Client: A tyrosine stands out from a helix of my target, with an arginine and a second tyrosine one turn along. The protein is the P fimbrial regulatory protein KS71A from Yersinia similis, and I have an 82-residue minibinder for it.

Target: MMKDSIYDYIKSHQSEKTFWKTSEIATAFDLSSYLARYYLTQLCNEGKLQRPQNQRGKAVLWTIPDD

Starting binder: MSLYEYYLKRAKEAFSKGSKKEVDEVIQEYHDSVMKEKFPDEAKRIEDGGLTEDEKEYIKDKIDELNKEEYDKFVEEVLKLQ

The predicted pose of the binder on its target:
């Protein structure tokens, strides 16, 4: 499934890149940003990703939670 | 025909051709059309090129949050085709 592939990609690159923008995932998987956001949100709802509170003017960042 | 119905019909046609790329392009076009209709000032600011890429993405993130239910409904319907 595309959702699972996105998770595996983020996890496999975790040592070199902790925080990901939606646009970076969209580019990596050749997806629209909206489809990428949809999958990232599902992973977050499943507890596999988290999104720290972002500041005004800063894009949302996705990361694997500690634990 | 509503934007929703128009773009859903186009997504079904793209799916029948077997083109995952075209289906995703339709999702992108739907979102862009809704953004221009409901958030025209924000769409114009993104187009005018005075913003950094991070600032553009911030605006898109906010729009996605504000209209999450409508966008998710469309994506979910398209994903049922697959």
């Amino acid at each position: 499934m595309m959702k699972d592939s996105i998770y595996d990609y983020i996890k496999s690159h975790q040592s070199e890149k902790t925080f990901w923008k939606t646009s970076e995932i969209a580019t990596a998987f050749d997806l629209s940003s909206y489809l990428a956001r949809y999958y990232l949100t599902q992973l977050c709802n499943e507890g596999k990703l988290q999104r720290p509170q972002n500041q005004r003017g800063k894009a949302v960042l996705w990361t694997i939670p500690d634990d | 025909m509503s934007l929703y119905e128009y773009y859903l019909k186009r997504a079904k046609e793209a799916f029948s051709k077997g083109s995952k790329k075209e289906v995703d392009e339709v999702i992108q076009e739907y979102h862009d059309s809704v953004m221009k209709e409901k958030f025209p000032d924000e769409a114009k600011r993104i187009e005018d090129g005075g913003l950094t890429e991070d600032e553009k993405e911030y605006i898109k993130d906010k729009i996605d949050e504000l209209n999450k239910e409508e966008y998710d409904k469309f994506v979910e319907e398209v994903l049922k085709l697959q």

Consultant: Those are the target's Y34, R37 and Y38, and the binder meets the site with its second and fourth helices. All the complexes here are models, and the binding outcomes are predictions drawn from them.

Client: Each candidate mutates the running best, initially the starting binder. Binder K21, in helix 2, forms a salt bridge with target D30. Is K21Y tighter, looser or the same?

Consultant: About the same, by prediction. The tyrosine finds no lasting partner, so that bridge seems to contribute little. The running best stays.

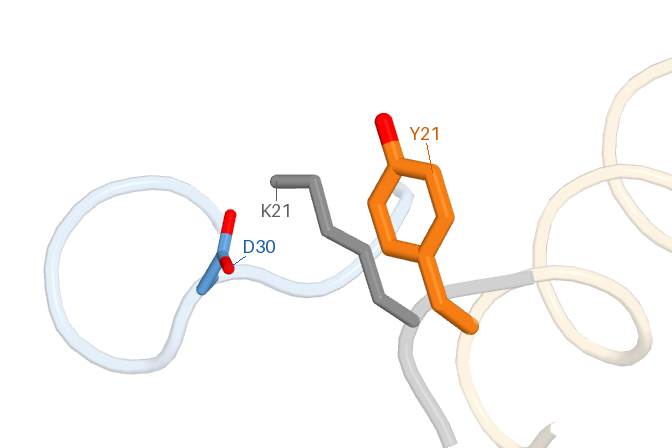
Binder mutation K21Y near target D30, with the old side chain gray, the new one orange and target residues blue. These views use one predicted model apiece and draw its polar contacts as dashes; some don't hold up in repeat predictions, and the text doesn't count them.

Client: Binder D32, in helix 2, has no steady contact, while E76, in helix 4, packs against and hydrogen-bonds to target Y38. What is the expected effect of D32N with E76D?

Consultant: Essentially none is expected, so neither is kept. N32 hydrogen-bonds to target Y34, and the shorter D76 preserves both interactions with Y38. Binder D24 gains target L35 as D72 loses Y38, perhaps an even trade.

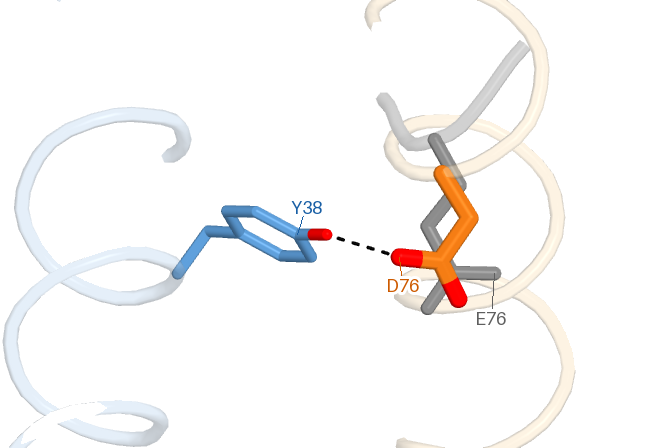
Binder mutation E76D beside target Y38.

Client: In helix 4, binder E57 hydrogen-bonds to target T22 and S23 and packs against S23 and A59. E55 grazes target G57, K68 grazes T41, and D72 rests on Y38. Are E55K, E57G, K68P and D72N together good or bad for binding?

Consultant: Bad, the prediction says. Glycine gives up the hydrogen bonds and proline makes no steady contact, while K55 and N72 behave like their predecessors. Glycine and proline also tend to destabilize helices, but no single mutation can be blamed.

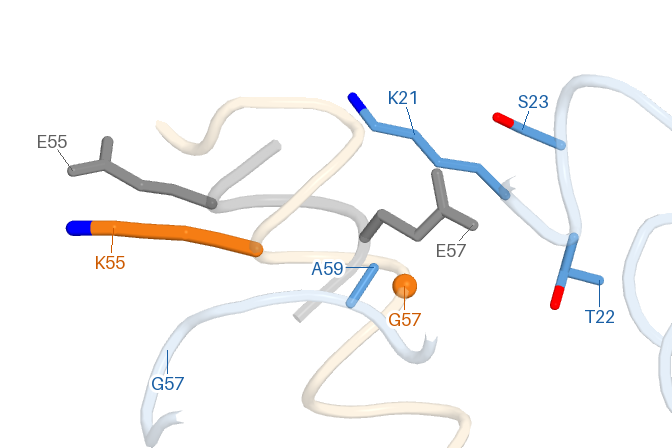
Binder mutations E57G and E55K near target K21, T22, S23, G57 and A59.

Client: Binder D54, in helix 4, pairs with target K21. What consequence does D54L have?

Consultant: Predicted binding becomes much weaker. Leucine touches the lysine but cannot balance its charge, and binder E57 stops packing against target S23. Since this mutation comes alone, I infer that the salt bridge matters.

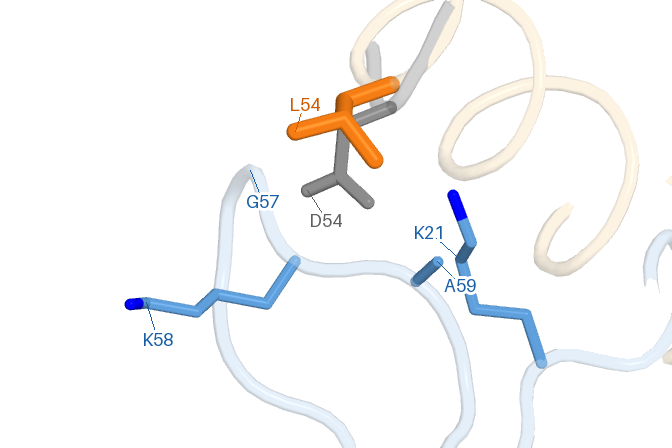
Binder mutation D54L among target K21, G57, K58 and A59.

Client: Binder D24 hydrogen-bonds to target S32 and packs there and on L31. Binder Y58 lies along the target's R56–K58 loop, D64 touches target Y34 and bridges to R37, and D72 meets Y38. Your verdict on D24N, Y58L, D64L and D72N?

Consultant: Looser, as modelled. N24 trades target S32 for the D30 backbone, L58 reaches only G57, and binder E57 loses hydrogen bonds. L64 and N72 keep their packing partners. The losses probably add up, though this cannot judge each mutation separately.

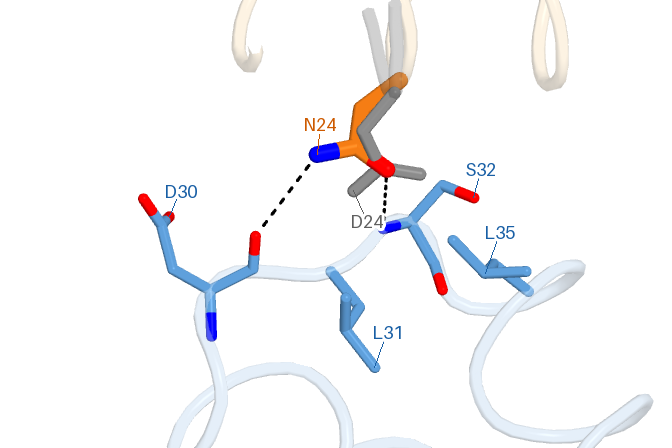
Binder mutation D24N near target D30, L31, S32 and L35.

Client: What should I expect from E76R alone, replacing the binder glutamate that packs and hydrogen-bonds with target Y38?

Consultant: No real effect on binding is expected. Arginine still lies against the ring without the hydrogen bond, suggesting that neither that bond nor the negative charge is essential. We keep the starting binder.

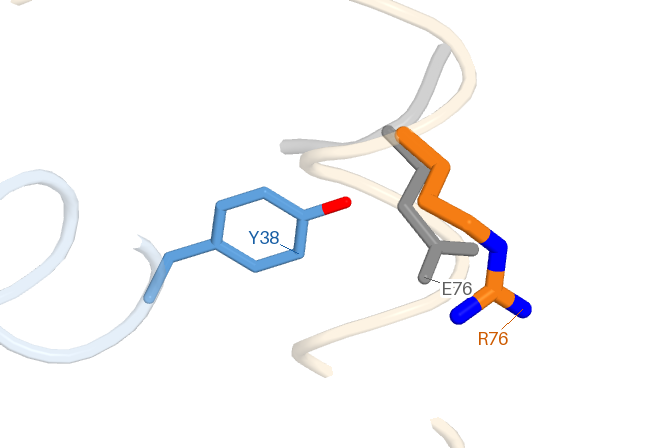
Binder mutation E76R beside target Y38.

Client: Binder D24 holds target S32, H31 leans on Y34, E57 bonds to T22 and S23, and E76 meets Y38. Good or bad: D24Q, H31V, E57A and E76V?

Consultant: Very bad, by prediction. The model cannot place this binder reliably, so I cannot describe new contacts. Disturbing four contact points across both helices may simply be too much.

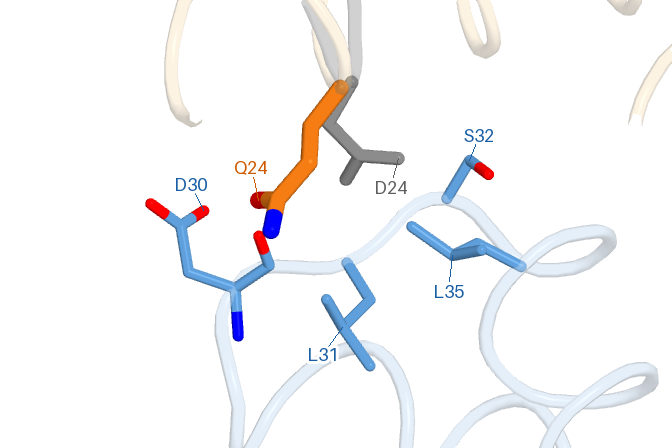
Binder mutation D24Q, with target D30, L31, S32 and L35.

Client: What follows from D54Q with Y58N, replacing the binder's partner for target K21 and its ring on the R56–K58 loop?

Consultant: Computed binding becomes far weaker. Q54 touches target A59 and forms no salt bridge, while N58 swaps broad packing for a hydrogen bond to the target K58 backbone. Binder E57 also loses backbone bonds. This fits a need for an acid at 54, though losing the ring may contribute.

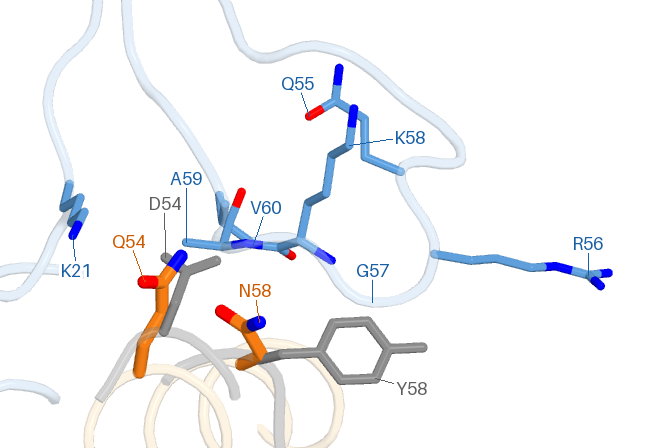
Binder mutations Y58N and D54Q near target K21 and the stretch from Q55 to V60.

Client: Take binder D24 on target S32, D54 on K21, E57 on T22 and S23, and E76 on Y38. Tighter, looser or the same with D24N, D54S, E57D and E76R?

Consultant: Predicted looser. N24 bonds to the target D30 backbone instead, S54 merely brushes A59, D57 retains only a bond to S23, and R76 stays on Y38. E76R alone is neutral, so suspicion falls on the other three.

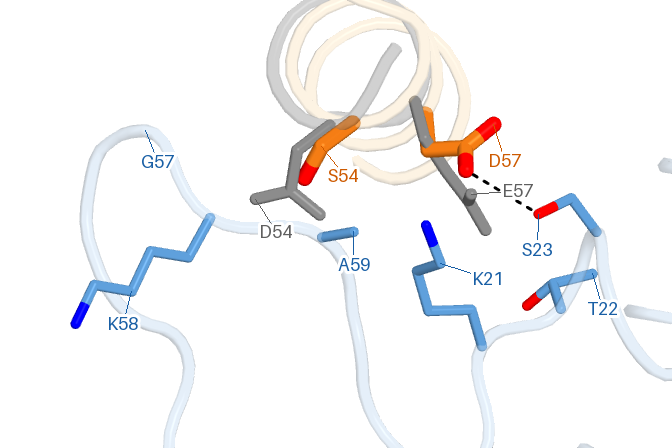
Binder mutations E57D and D54S near target K21, T22, S23 and G57 to A59.

Client: Binder D64, in helix 4, packs against target Y34 and R37 and forms a salt bridge with the arginine. What is the expected effect of D64L by itself?

Consultant: It is expected to enhance binding, and it becomes the running best. Leucine keeps both neighbors, and probably suits the aromatic ring and the arginine's hydrocarbon stem better than a partly buried charge does. Binder D61 gains a bridge to target R51 and D24 reaches L35, although E57 loses hydrogen bonds. Its earlier appearance among three other mutations evidently hid its value.

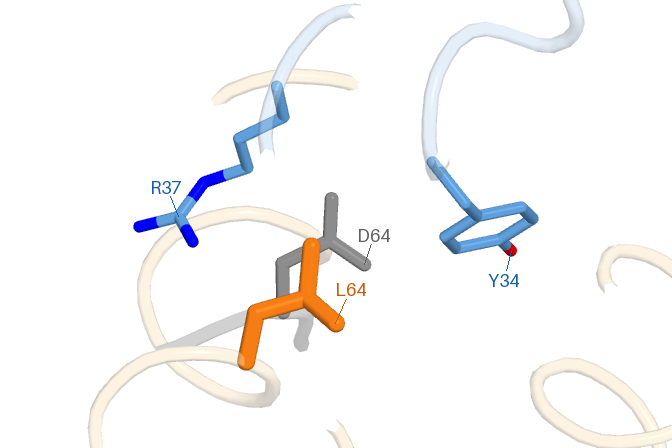
Binder mutation D64L against target Y34 and R37.

Client: In this new running best, binder E65 bridges to target R37 and R51, and D72 rests on Y38. Are E65D and D72T good or bad?

Consultant: Good, in the prediction, and both carry forward. D65 keeps both bridges with a shorter, less flexible side chain, and T72 offers Y38 an uncharged neighbor with a methyl group. Either could help. Binder D32 also settles against target Y34, and E57 regains its bond to T22.

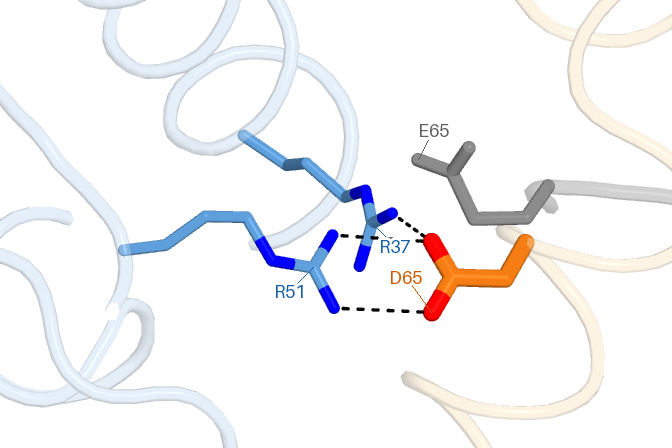
Binder mutation E65D with target R37 and R51.

Client: Binder D24 bonds to target S32, D61 to R37 and the V60 backbone. L64 packs against target Y34 and R37, and L79 against L35 and Y38. What consequence do D24E, D61F, L64I and L79F have?

Consultant: Modelled binding becomes much weaker. F61 touches target R37 but forfeits the salt bridge and backbone bond. I64 keeps only Y34, F79 leaves Y38 for S32 and L35, and E24 reaches toward S33 and Y34. The binder appears to shift, and the cause cannot be isolated.

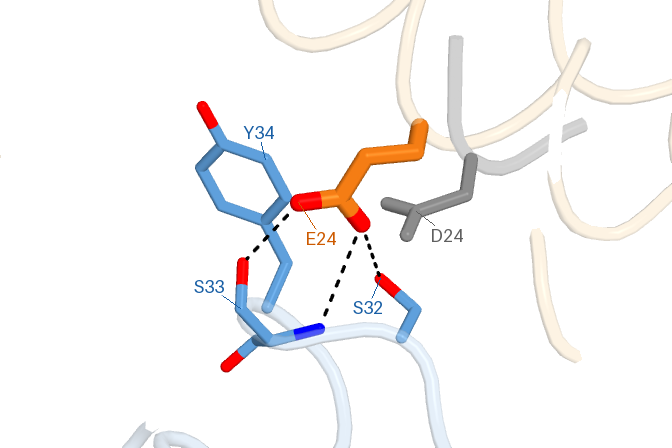
Binder mutation D24E near target S32, S33 and Y34, with the old binder laid onto the new pose.

Client: Binder Y58 covers the target's R56–K58 loop, and D65 pairs with R37 and R51. Your verdict on Y58E with D65W?

Consultant: Far looser, by prediction. E58 touches target R56 and bonds to the G57 backbone but misses K58, and W65 finds no stable contact. Leaving two arginines without that acid is a likely cost, and the lost ring may be another.

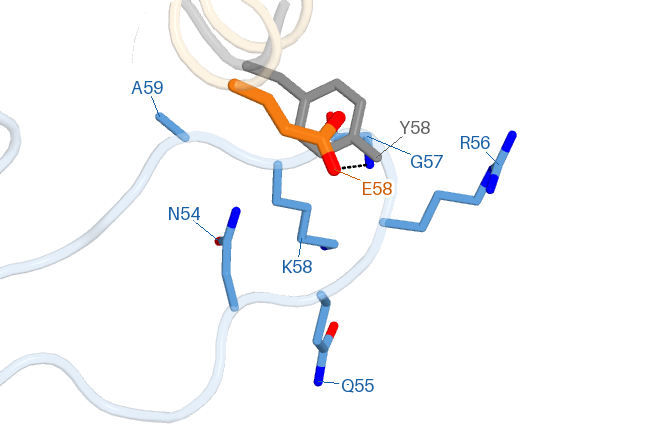
Binder mutation Y58E beside the target loop from N54 to A59.

Client: Binder Q28 touches target S32 and Y34, and D32 packs and hydrogen-bonds with Y34. Binder L3, in helix 1, and Y71, in helix 4, make no steady contact. What do you expect from L3M, Q28K, D32Q and Y71L?

Consultant: They are expected to enhance binding, and all four join the running best. K28 and Q32 both lie against target Y34, joined by binder M35, while binder I27 gains target L35 and L79 gains Y39. M3 and L71 still have no steady target contact. Fuller enclosure of Y34 is a plausible reason, but the credit belongs to the group.

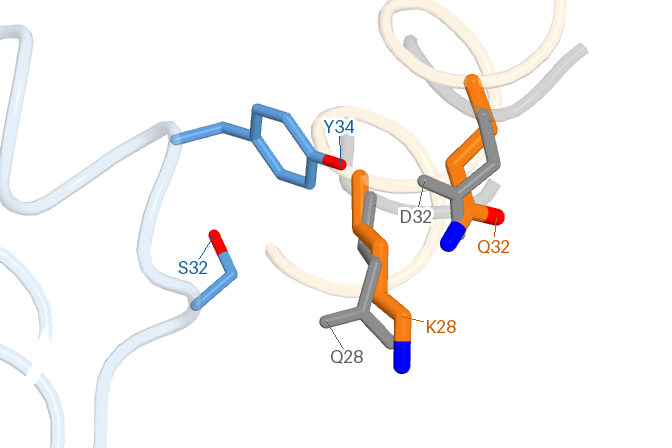
Binder mutations Q28K and D32Q near target S32 and Y34.

Client: Binder K60, in helix 4, only skims target Y34, and E76 now just packs against Y38. Good or bad: K60L with E76D?

Consultant: Predicted to be bad, so both are dropped. L60 packs against Y34, and D76 adds a hydrogen bond to Y38. Those contacts do not explain the decline.

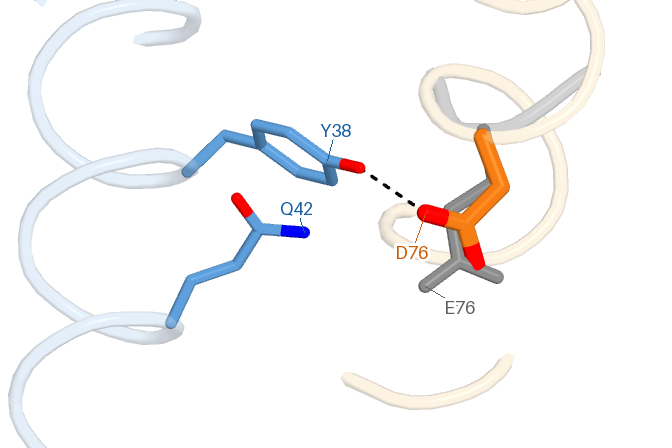
Binder mutation E76D near target Y38 and Q42.

Client: Binder K28 lies against target Y34. What consequence does K28H have?

Consultant: Predicted binding becomes weaker. Histidine still touches Y34, but binder Q32 switches from packing to hydrogen bonding, and M35 loses the ring. Lysine's flexible chain may leave its neighbors more room to pack.

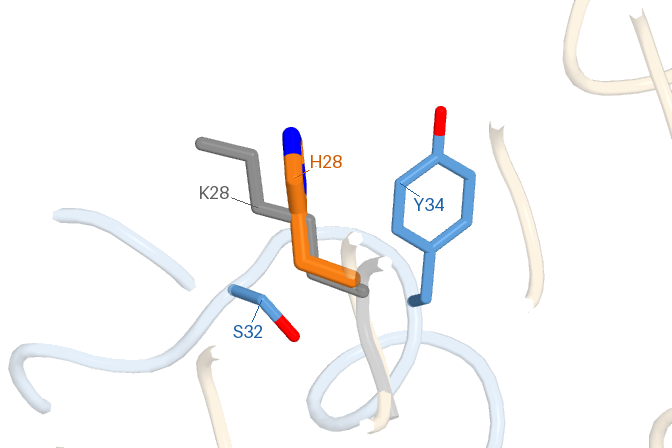
Binder mutation K28H near target S32 and Y34.

Client: Which design is best overall?

Consultant: The one carrying L3M, Q28K, D32Q, D64L, E65D, Y71L and D72T. Its modelled interface is confident, and it is predicted to bind far better than the start.

Final binder: MSMYEYYLKRAKEAFSKGSKKEVDEVIKEYHQSVMKEKFPDEAKRIEDGGLTEDEKEYIKDKILDLNKEELTKFVEEVLKLQ

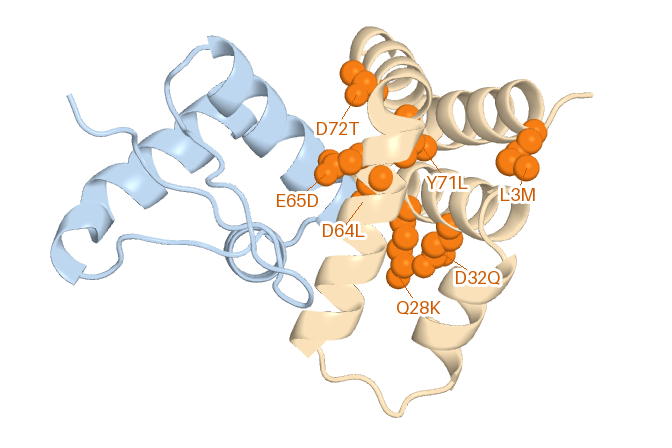
The whole final complex, with the target pale blue, the binder pale orange and side chains that differ from the start as orange spheres.

Client: What does this target want from a binder?

Consultant: The predictions favor close packing around target Y34, supplied by binder K28, H31, Q32, M35 and L64. Leucine over aspartate at 64 and lysine over histidine at 28 are each supported by a single mutation. Target Y38 is covered by binder T72, V75, E76 and L79, and position 76 tolerates either charge.

They also favor acids facing the target's basic residues: most clearly binder D54 for target K21, then D61 for R37 and D65 for R37 and R51. Binder D24 on target S32, E57 on S23 and the Y58 ring on the loop look worth keeping, though they change only in combinations. Binder K21's salt bridge appears dispensable.

The predictions argue against removing the acid at 54 and, less directly, against bulky aromatics at 61 or 65 and glycine or proline within helix 4. An added contact alone is no assurance of better predicted binding.